# Changing a minibinder against adenylyl-sulfate kinase

The surface that this binder covered on adenylyl-sulfate kinase, from candidate division MSBL1, was made of helices and loops. It offered a hydrophobic patch, exposed backbone groups for hydrogen bonding, and a number of charged side chains, many of them lysines. The 80-residue minibinder met this surface mainly with its second and third helices.

Target sequence: MGGKMIIIFCGIPACGKSTVAEKLVRKLNDLGASYKLLVSDKVSNRVYEKIFRFLRNNIEEARYLIVDATFYKKKWRSEVQRIARENDEELFTVYLHCDLEASLRRNEQREKEERVSEKAIRIIQKEIEKPENPDLEFNTAQTGLEKIVKKISKELQLTRS

Starting binder sequence: NNPGVHIDMSPEELEELIDGMEDYIAKHAGTPEAEYLKEIKDFFMELLKKVKAGEPVNPGEFQLILDVLTEYYERVKAAE

This is the structural model for those sequences.
Amino acid sequence: MGGKMIIIFCGIPACGKSTVAEKLVRKLNDLGASYKLLVSDKVSNRVYEKIFRFLRNNIEEARYLIVDATFYKKKWRSEVQRIARENDEELFTVYLHCDLEASLRRNEQREKEERVSEKAIRIIQKEIEKPENPDLEFNTAQTGLEKIVKKISKELQLTRS
Amino acid sequence: NNPGVHIDMSPEELEELIDGMEDYIAKHAGTPEAEYLKEIKDFFMELLKKVKAGEPVNPGEFQLILDVLTEYYERVKAAE
């Protein structure tokens, strides 16, 4: 029996994180697995404080806690690791990256209100502190998002129970 | 009253944020850190224009770059 798990992503805006998270949630739902998802774009003010509160408040409520956020700073990923450890939970980190041009193309395909400026993408690209030991890492310009979801599913051993 | 604004910061607060960045840039002129802060400032200046024009803004984008600015000041303070 798999234990409870926290799933986080790391990556620049428009690198595919939200699409992968959405598809993963859809797969979990189809399998009848319990989950809760937090999308950082729908949270205002003190986003990471609210993410950590979300994790602590829901750690007993679902088998999978998924957070769709950039997690570009190591300190925020380390805090999630501390929360997981304090609660005997597993942490699964997926690092998604792509070149700026690929990110810009995906951004232009987003709904207008979900788009970000090129300046924001460039700033995060400069700020990102790459995970040293992600559980999975993909270049989303080279690996399709459907295949990424399949590989995450395989690594998490997602099957009908 | 700004019913179209979806970020947790008023135009006046954004102006104060930008002024603070300008003061820091001037005080540390010529350093790579000050040059980088200009990029962050330019983002908030464009955001301020949108807010004043009543144009929709992405709250997630705003919060993302505000976090960057907060971390920037922590980073430069630690290096002193």
């Amino acid at each position: 029996m798999g234990g409870k798990m926290i799933i986080i992503f790391c990556g620049i805006p428009a690198c595919g994180k939200s699409t992968v998270a959405e598809k993963l949630v859809r797969k979990l739902n189809d399998l009848g697995a319990s989950y809760k998802l937090l999308v950082s774009d729908k949270v205002s003010n003190r986003v990471y404080e609210k993410i950590f509160r979300f994790l602590r408040n829901n750690i007993e409520e679902a088998r999978y806690l998924i957070v769709d956020a950039t997690f570009y700073k190591k300190k925020w990923r380390s805090e999630v690791q501390r929360i997981a450890r304090e609660n005997d939970e597993e942490l699964f980190t997926v690092y998604l990256h792509c070149d700026l041009e690929a990110s810009l193309r995906r951004n232009e395909q987003r709904e207008k209100e979900e788009r970000v400026s090129e300046k924001a993408i460039r700033i995060i690209q400069k700020e990102i502190e790459k995970p040293e030991n992600p559980d999975l890492e993909f270049n989303t310009a080279q690996t399709g998002l459907e295949k990424i979801v399949k590989k995450i599913s395989k690594e998490l051993q997602l099957t009908r129970s | 009253n700004n019913p179209g604004v979806h970020i947790d910061m008023s135009p006046e607060e954004l102006e104060e944020l930008i002024d603070g960045m300008e003061d820091y840039i001037a005080k540390h002129a010529g350093t790579p850190e000050a040059e980088y802060l200009k990029e962050i400032k330019d983002f908030f200046m464009e955001l301020l224009k949108k807010v004043k024009a009543g144009e929709p803004v992405n709250p997630g984008e705003f919060q993302l770059i505000l976090d960057v600015l907060t971390e920037y000041y922590e980073r430069v303070k630690a290096a002193e």

All structures and changes in binding described here were computed, and none was measured. Each mutant was made from the running best and compared with it.

1. The mutant containing Q63H was predicted to bind the target more tightly. In helix 3, the glutamine had touched target N45 and V47 and hydrogen-bonded to the N45 backbone. The histidine lay against target S44 and N45 without that bond, and binder D8 and E46 also lost polar contacts. The contacts did not explain the gain, but Q63H was carried forward.

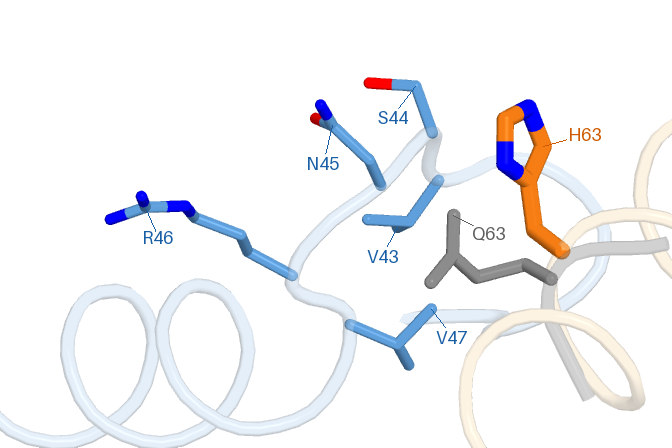
Q63H beside target S44, N45 and V47, with the old side chain gray, the new one orange and target residues blue. In every panel, a dashed line is a polar contact in that particular model; the text counts only contacts that most of the models share.

2. F43H probably brought a gain in affinity, according to the model. The helix 2 phenylalanine had rested on target K119 and A120. Histidine kept the K119 contact and added a hydrogen bond to target S117, suggesting that a polar ring suited this spot. Elsewhere, binder D8 gained a salt bridge to target K50, while binder E39 lost one to target K126. This mutant became the running best.

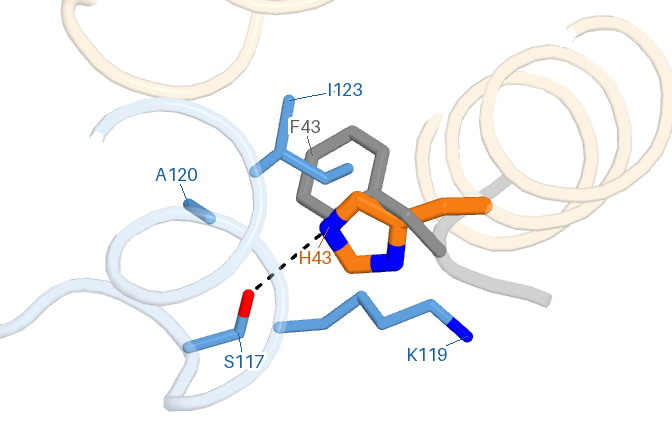
F43H beside target S117, K119 and A120.

3. With Y36F applied, binding was expected to go down sharply. Removing the hydroxyl from this helix 2 ring cost a hydrogen bond to target E127, although the ring still met K126 and E127 and now reached I123. Binder D8 and H43 also lost their polar contacts, so the damage may have extended beyond one bond. The change was set aside.

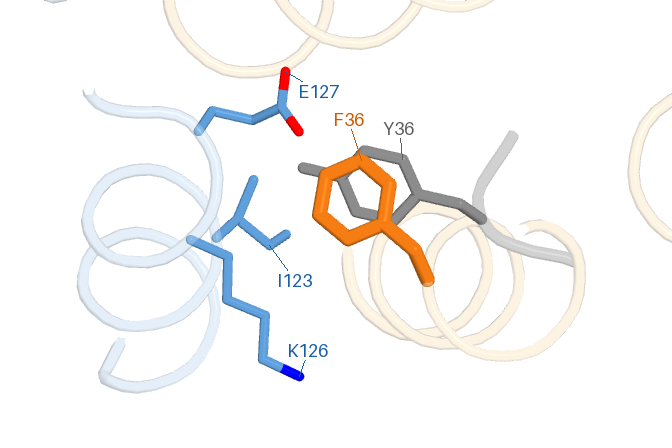
Y36F beside target I123, K126 and E127.

4. Predicted binding deteriorated after E71T. The helix 3 glutamate had formed a salt bridge with target K75, whereas the short, neutral threonine only grazed Y72, K75 and W76. Loss of the charge pair was a likely cause, though binder D67 also lost its hold on target N45 and R46.

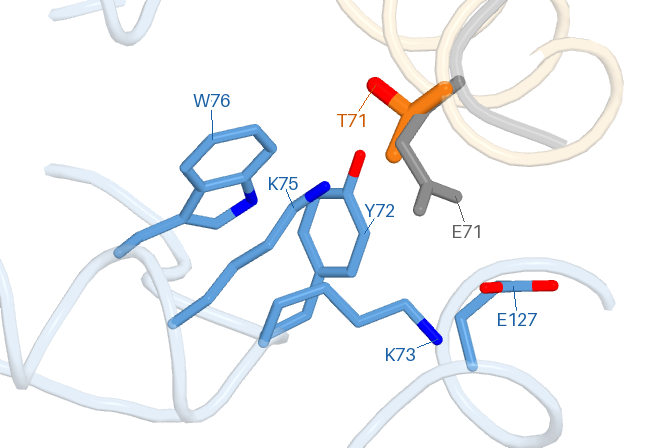
E71T beside target Y72, K75 and W76.

5. When I40R was tried, modelled binding dropped steeply. The helix 2 isoleucine had made no consistent contact with the target, and the mutant could not be placed reliably, so contacts offered no explanation. A long, charged side chain may have disturbed the binder's own packing.

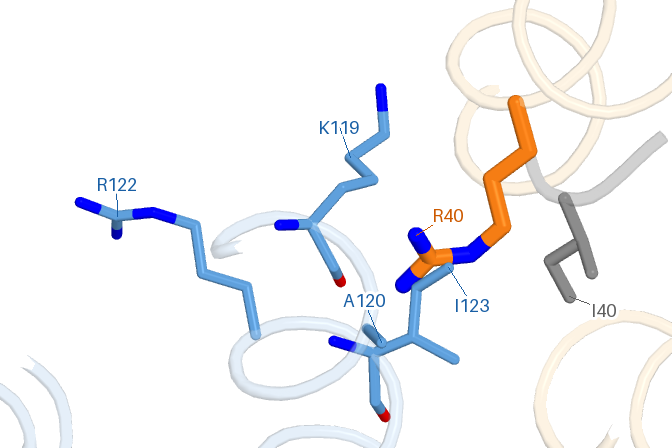
I40R, overlaid on the earlier design's pose, near target K119, A120, R122 and I123.

6. The mutant containing D8R and Y36E was predicted to bind far more loosely. In a binder loop, R8 kept the backbone hydrogen bond to target N45 but put a positive charge beside K50, formerly a salt-bridge partner. Binder E36 paired with target K126 but gave up the ring's packing and brought a negative charge near E127. Either repulsion could have contributed.

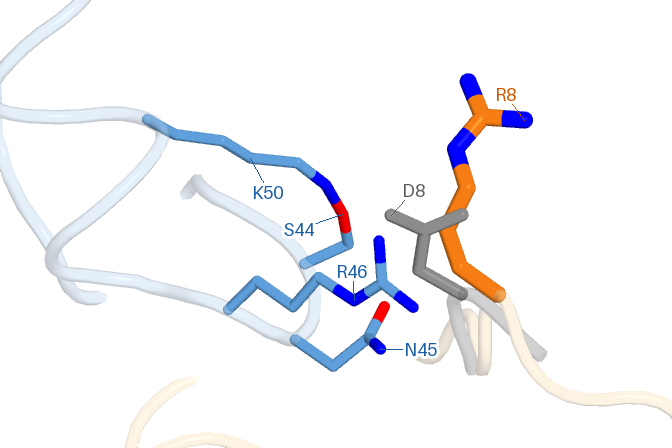
D8R beside target N45 and K50.

7. The model's verdict on N58L was a probable large loss in affinity. This loop asparagine had hydrogen-bonded to the backbone of target E113, E114 and R115. A leucine side chain cannot make such bonds, which may be why no dependable binding arrangement emerged.

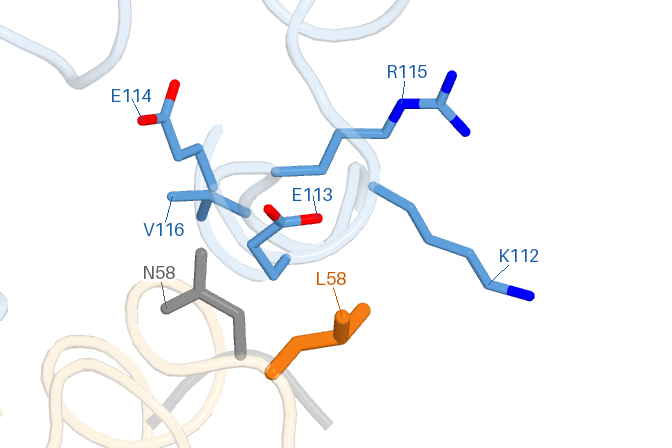
N58L beside target E113, E114 and R115.

8. With E61Y in place, binding was expected to fall a long way. The helix 3 glutamate had fitted against target V116, S117 and A120, hydrogen-bonding to both the backbone and side chain of S117. The mutant's position on the target was uncertain; presumably a bulky ring could not reproduce the carboxylate's grip.

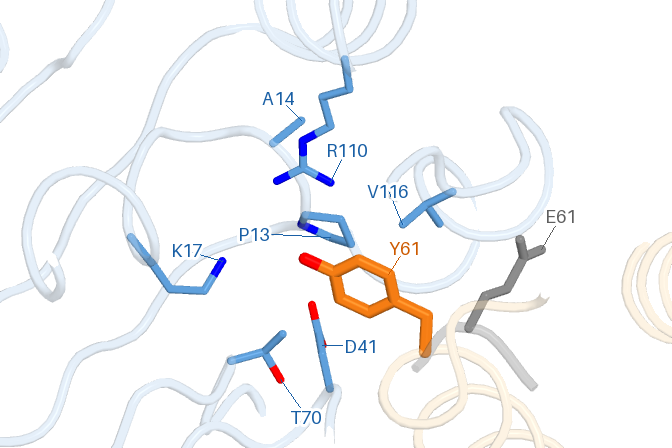
E61Y with target P13, K17, D41, T70 and V116.

9. Computed binding weakened after H6E and H63F. Binder loop residue H6 had rested on target S44, which the glutamate only brushed. F63 stayed against target S44 and N45 but lacked the histidine's hydrogen bond to the V43 backbone. Both changes appeared to loosen contact with this loop, and their effects could not be separated.

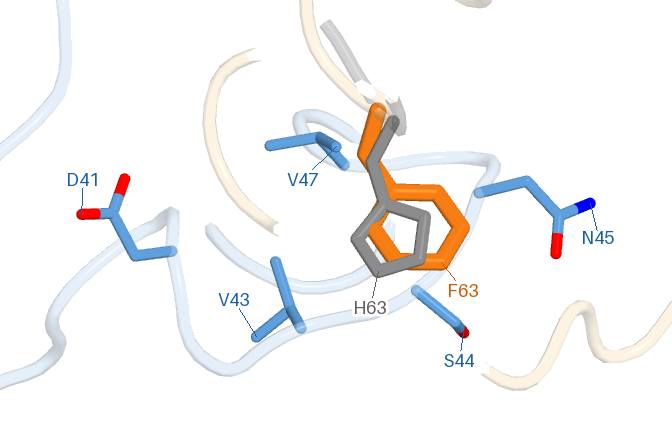
H63F beside target V43, S44 and N45.

10. G60R was tried, and binding fell heavily in the model. The helix 3 glycine had scarcely reached target D41. Arginine formed a salt bridge with D41 but also approached the positive target R110, while binder D67 lost contact with target N45 and R46. Repulsion or crowding may have outweighed the new charge pair.

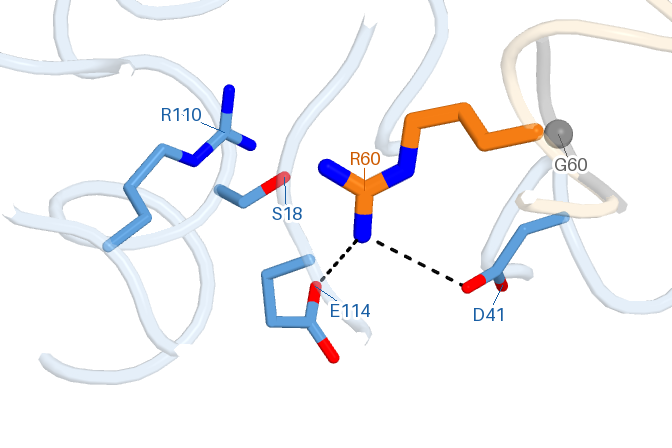
G60R beside target D41 and R110.

11. The sequence containing I7V and L66F was predicted to bind more loosely. Binder loop position 7 still skimmed target N45, and position 66 in helix 3 still leaned on it. These contacts explained little, although binder D67 again traded target N45 and R46 for Y48 and Y72. Neither change was tested alone.

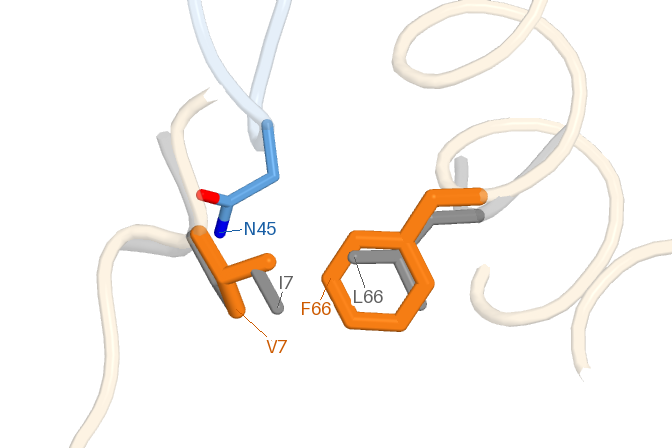
L66F and I7V beside target N45.

12. H63S probably made no real difference to predicted affinity. Serine gave up some of the histidine's packing but hydrogen-bonded to the backbone of target N45 as well as V43. The added bond may have compensated for the smaller side chain. The running best kept H63.

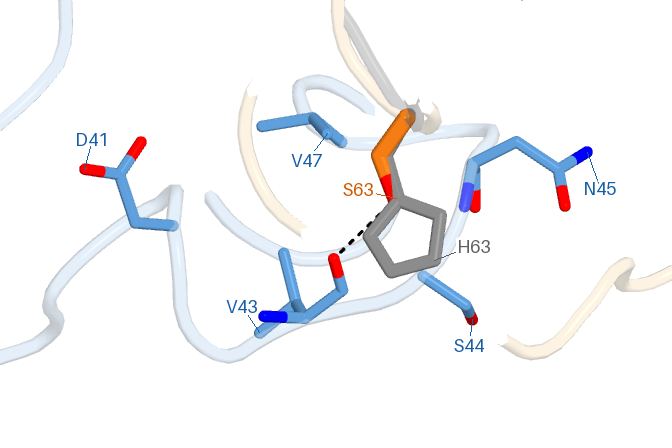
H63S beside target V43, S44 and N45.

13. With E61F applied, binding was expected to go down sharply. As with tyrosine, the model found no trustworthy placement. Phenylalanine could not supply the glutamate's hydrogen bonds to target S117, supporting the inference that this site suited a carboxylate better than a ring.

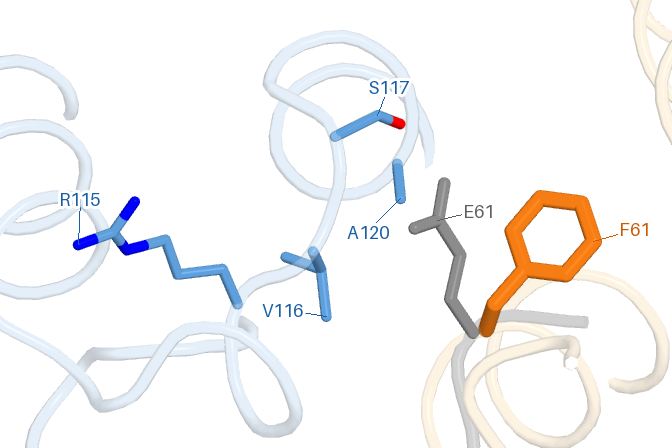
E61F, overlaid on the earlier design's pose, near target V116, S117 and A120.

14. Predicted binding improved after H6K and Y36F. Where H6 had rested on target S44, K6 lightly touched S44 and N45. F36 again lost the hydrogen bond to target E127 and reached I123, but this time binder D8 and H43 kept their polar contacts. Binder I40 and E71 also gained packing against target I123 and W76, respectively. Since Y36F alone had fared far worse, H6K evidently made the difference in this pairing, though its faint contacts did not show how. Both changes entered the running best.

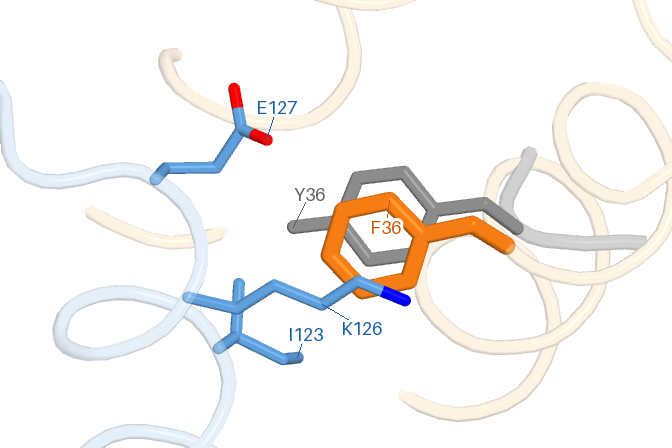
Y36F shown with target I123, K126 and E127.

15. When E71D was tried, modelled binding dropped steeply. Aspartate formed salt bridges with target K73 and K75 but, being one carbon shorter, lost the glutamate's packing on K75 and W76. Binder L66 and D67 also lost contact with target N45. Together with E71T, this suggested that reach mattered here and that charge alone was insufficient.

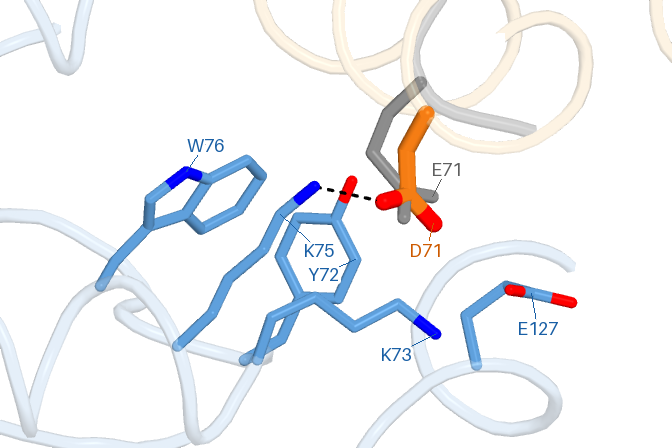
E71D beside target K73, K75 and W76.

16. The mutant containing D67E and E71D was predicted to bind more loosely. D71 made the same contacts as in the previous mutant. In helix 3, E67 kept the hydrogen bond to the target V47 backbone but left N45 and R46 for Y48 and W76, while binder D8 gained contacts with target S44, N45 and R46. The loss was smaller than with E71D alone, so D67E seemed to compensate in part. Neither change was kept.

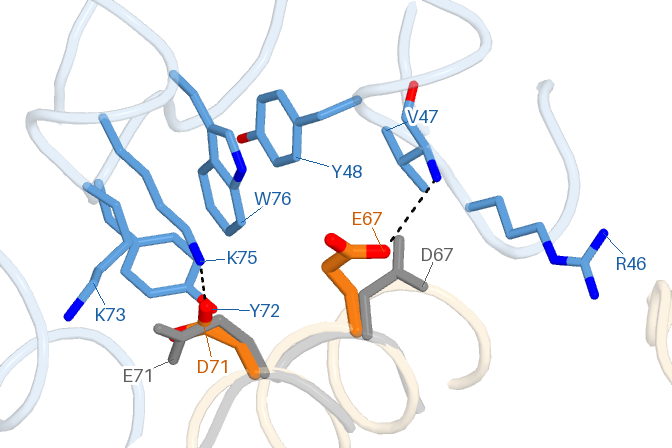
D67E and E71D beside target R46, V47, Y48, K73, K75 and W76.

The best design overall was mutant 14, which carried H6K, Y36F, F43H and Q63H and was predicted to bind far better than the starting binder.

Final binder sequence: NNPGVKIDMSPEELEELIDGMEDYIAKHAGTPEAEFLKEIKDHFMELLKKVKAGEPVNPGEFHLILDVLTEYYERVKAAE

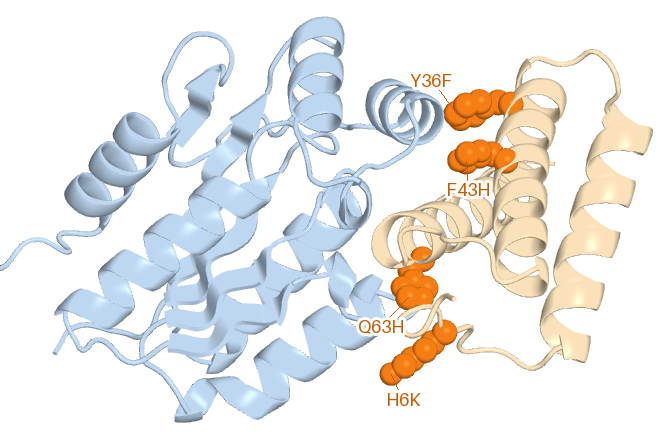
The final complex, with the target pale blue, the binder pale orange and side chains that differ from the start as orange spheres.

Against this target, the predictions favored polar side chains that could hydrogen-bond to its loops. Binder N58 held the backbone of target E114 and R115, binder E61 and H43 engaged target S117, and binder D67 held the backbone of target R46 and V47. At binder position 63, histidine and serine served about equally. Hydrophobic binder residues F36, I40, L64, I65 and V68 covered the patch formed by target Y72, A120, I123 and I124, although F36 was favored only in company with K6. Binder D8, E71 and R75 paired with the opposite charges of target K50, K75 and E127, respectively.

The predictions disfavored aromatic rings at binder position 61, leucine at 58, arginine at 40 or 60, and shortening the glutamate at 71. Placing new like charges beside target K50 and E127 also looked unfavorable, though those two changes were only tested together.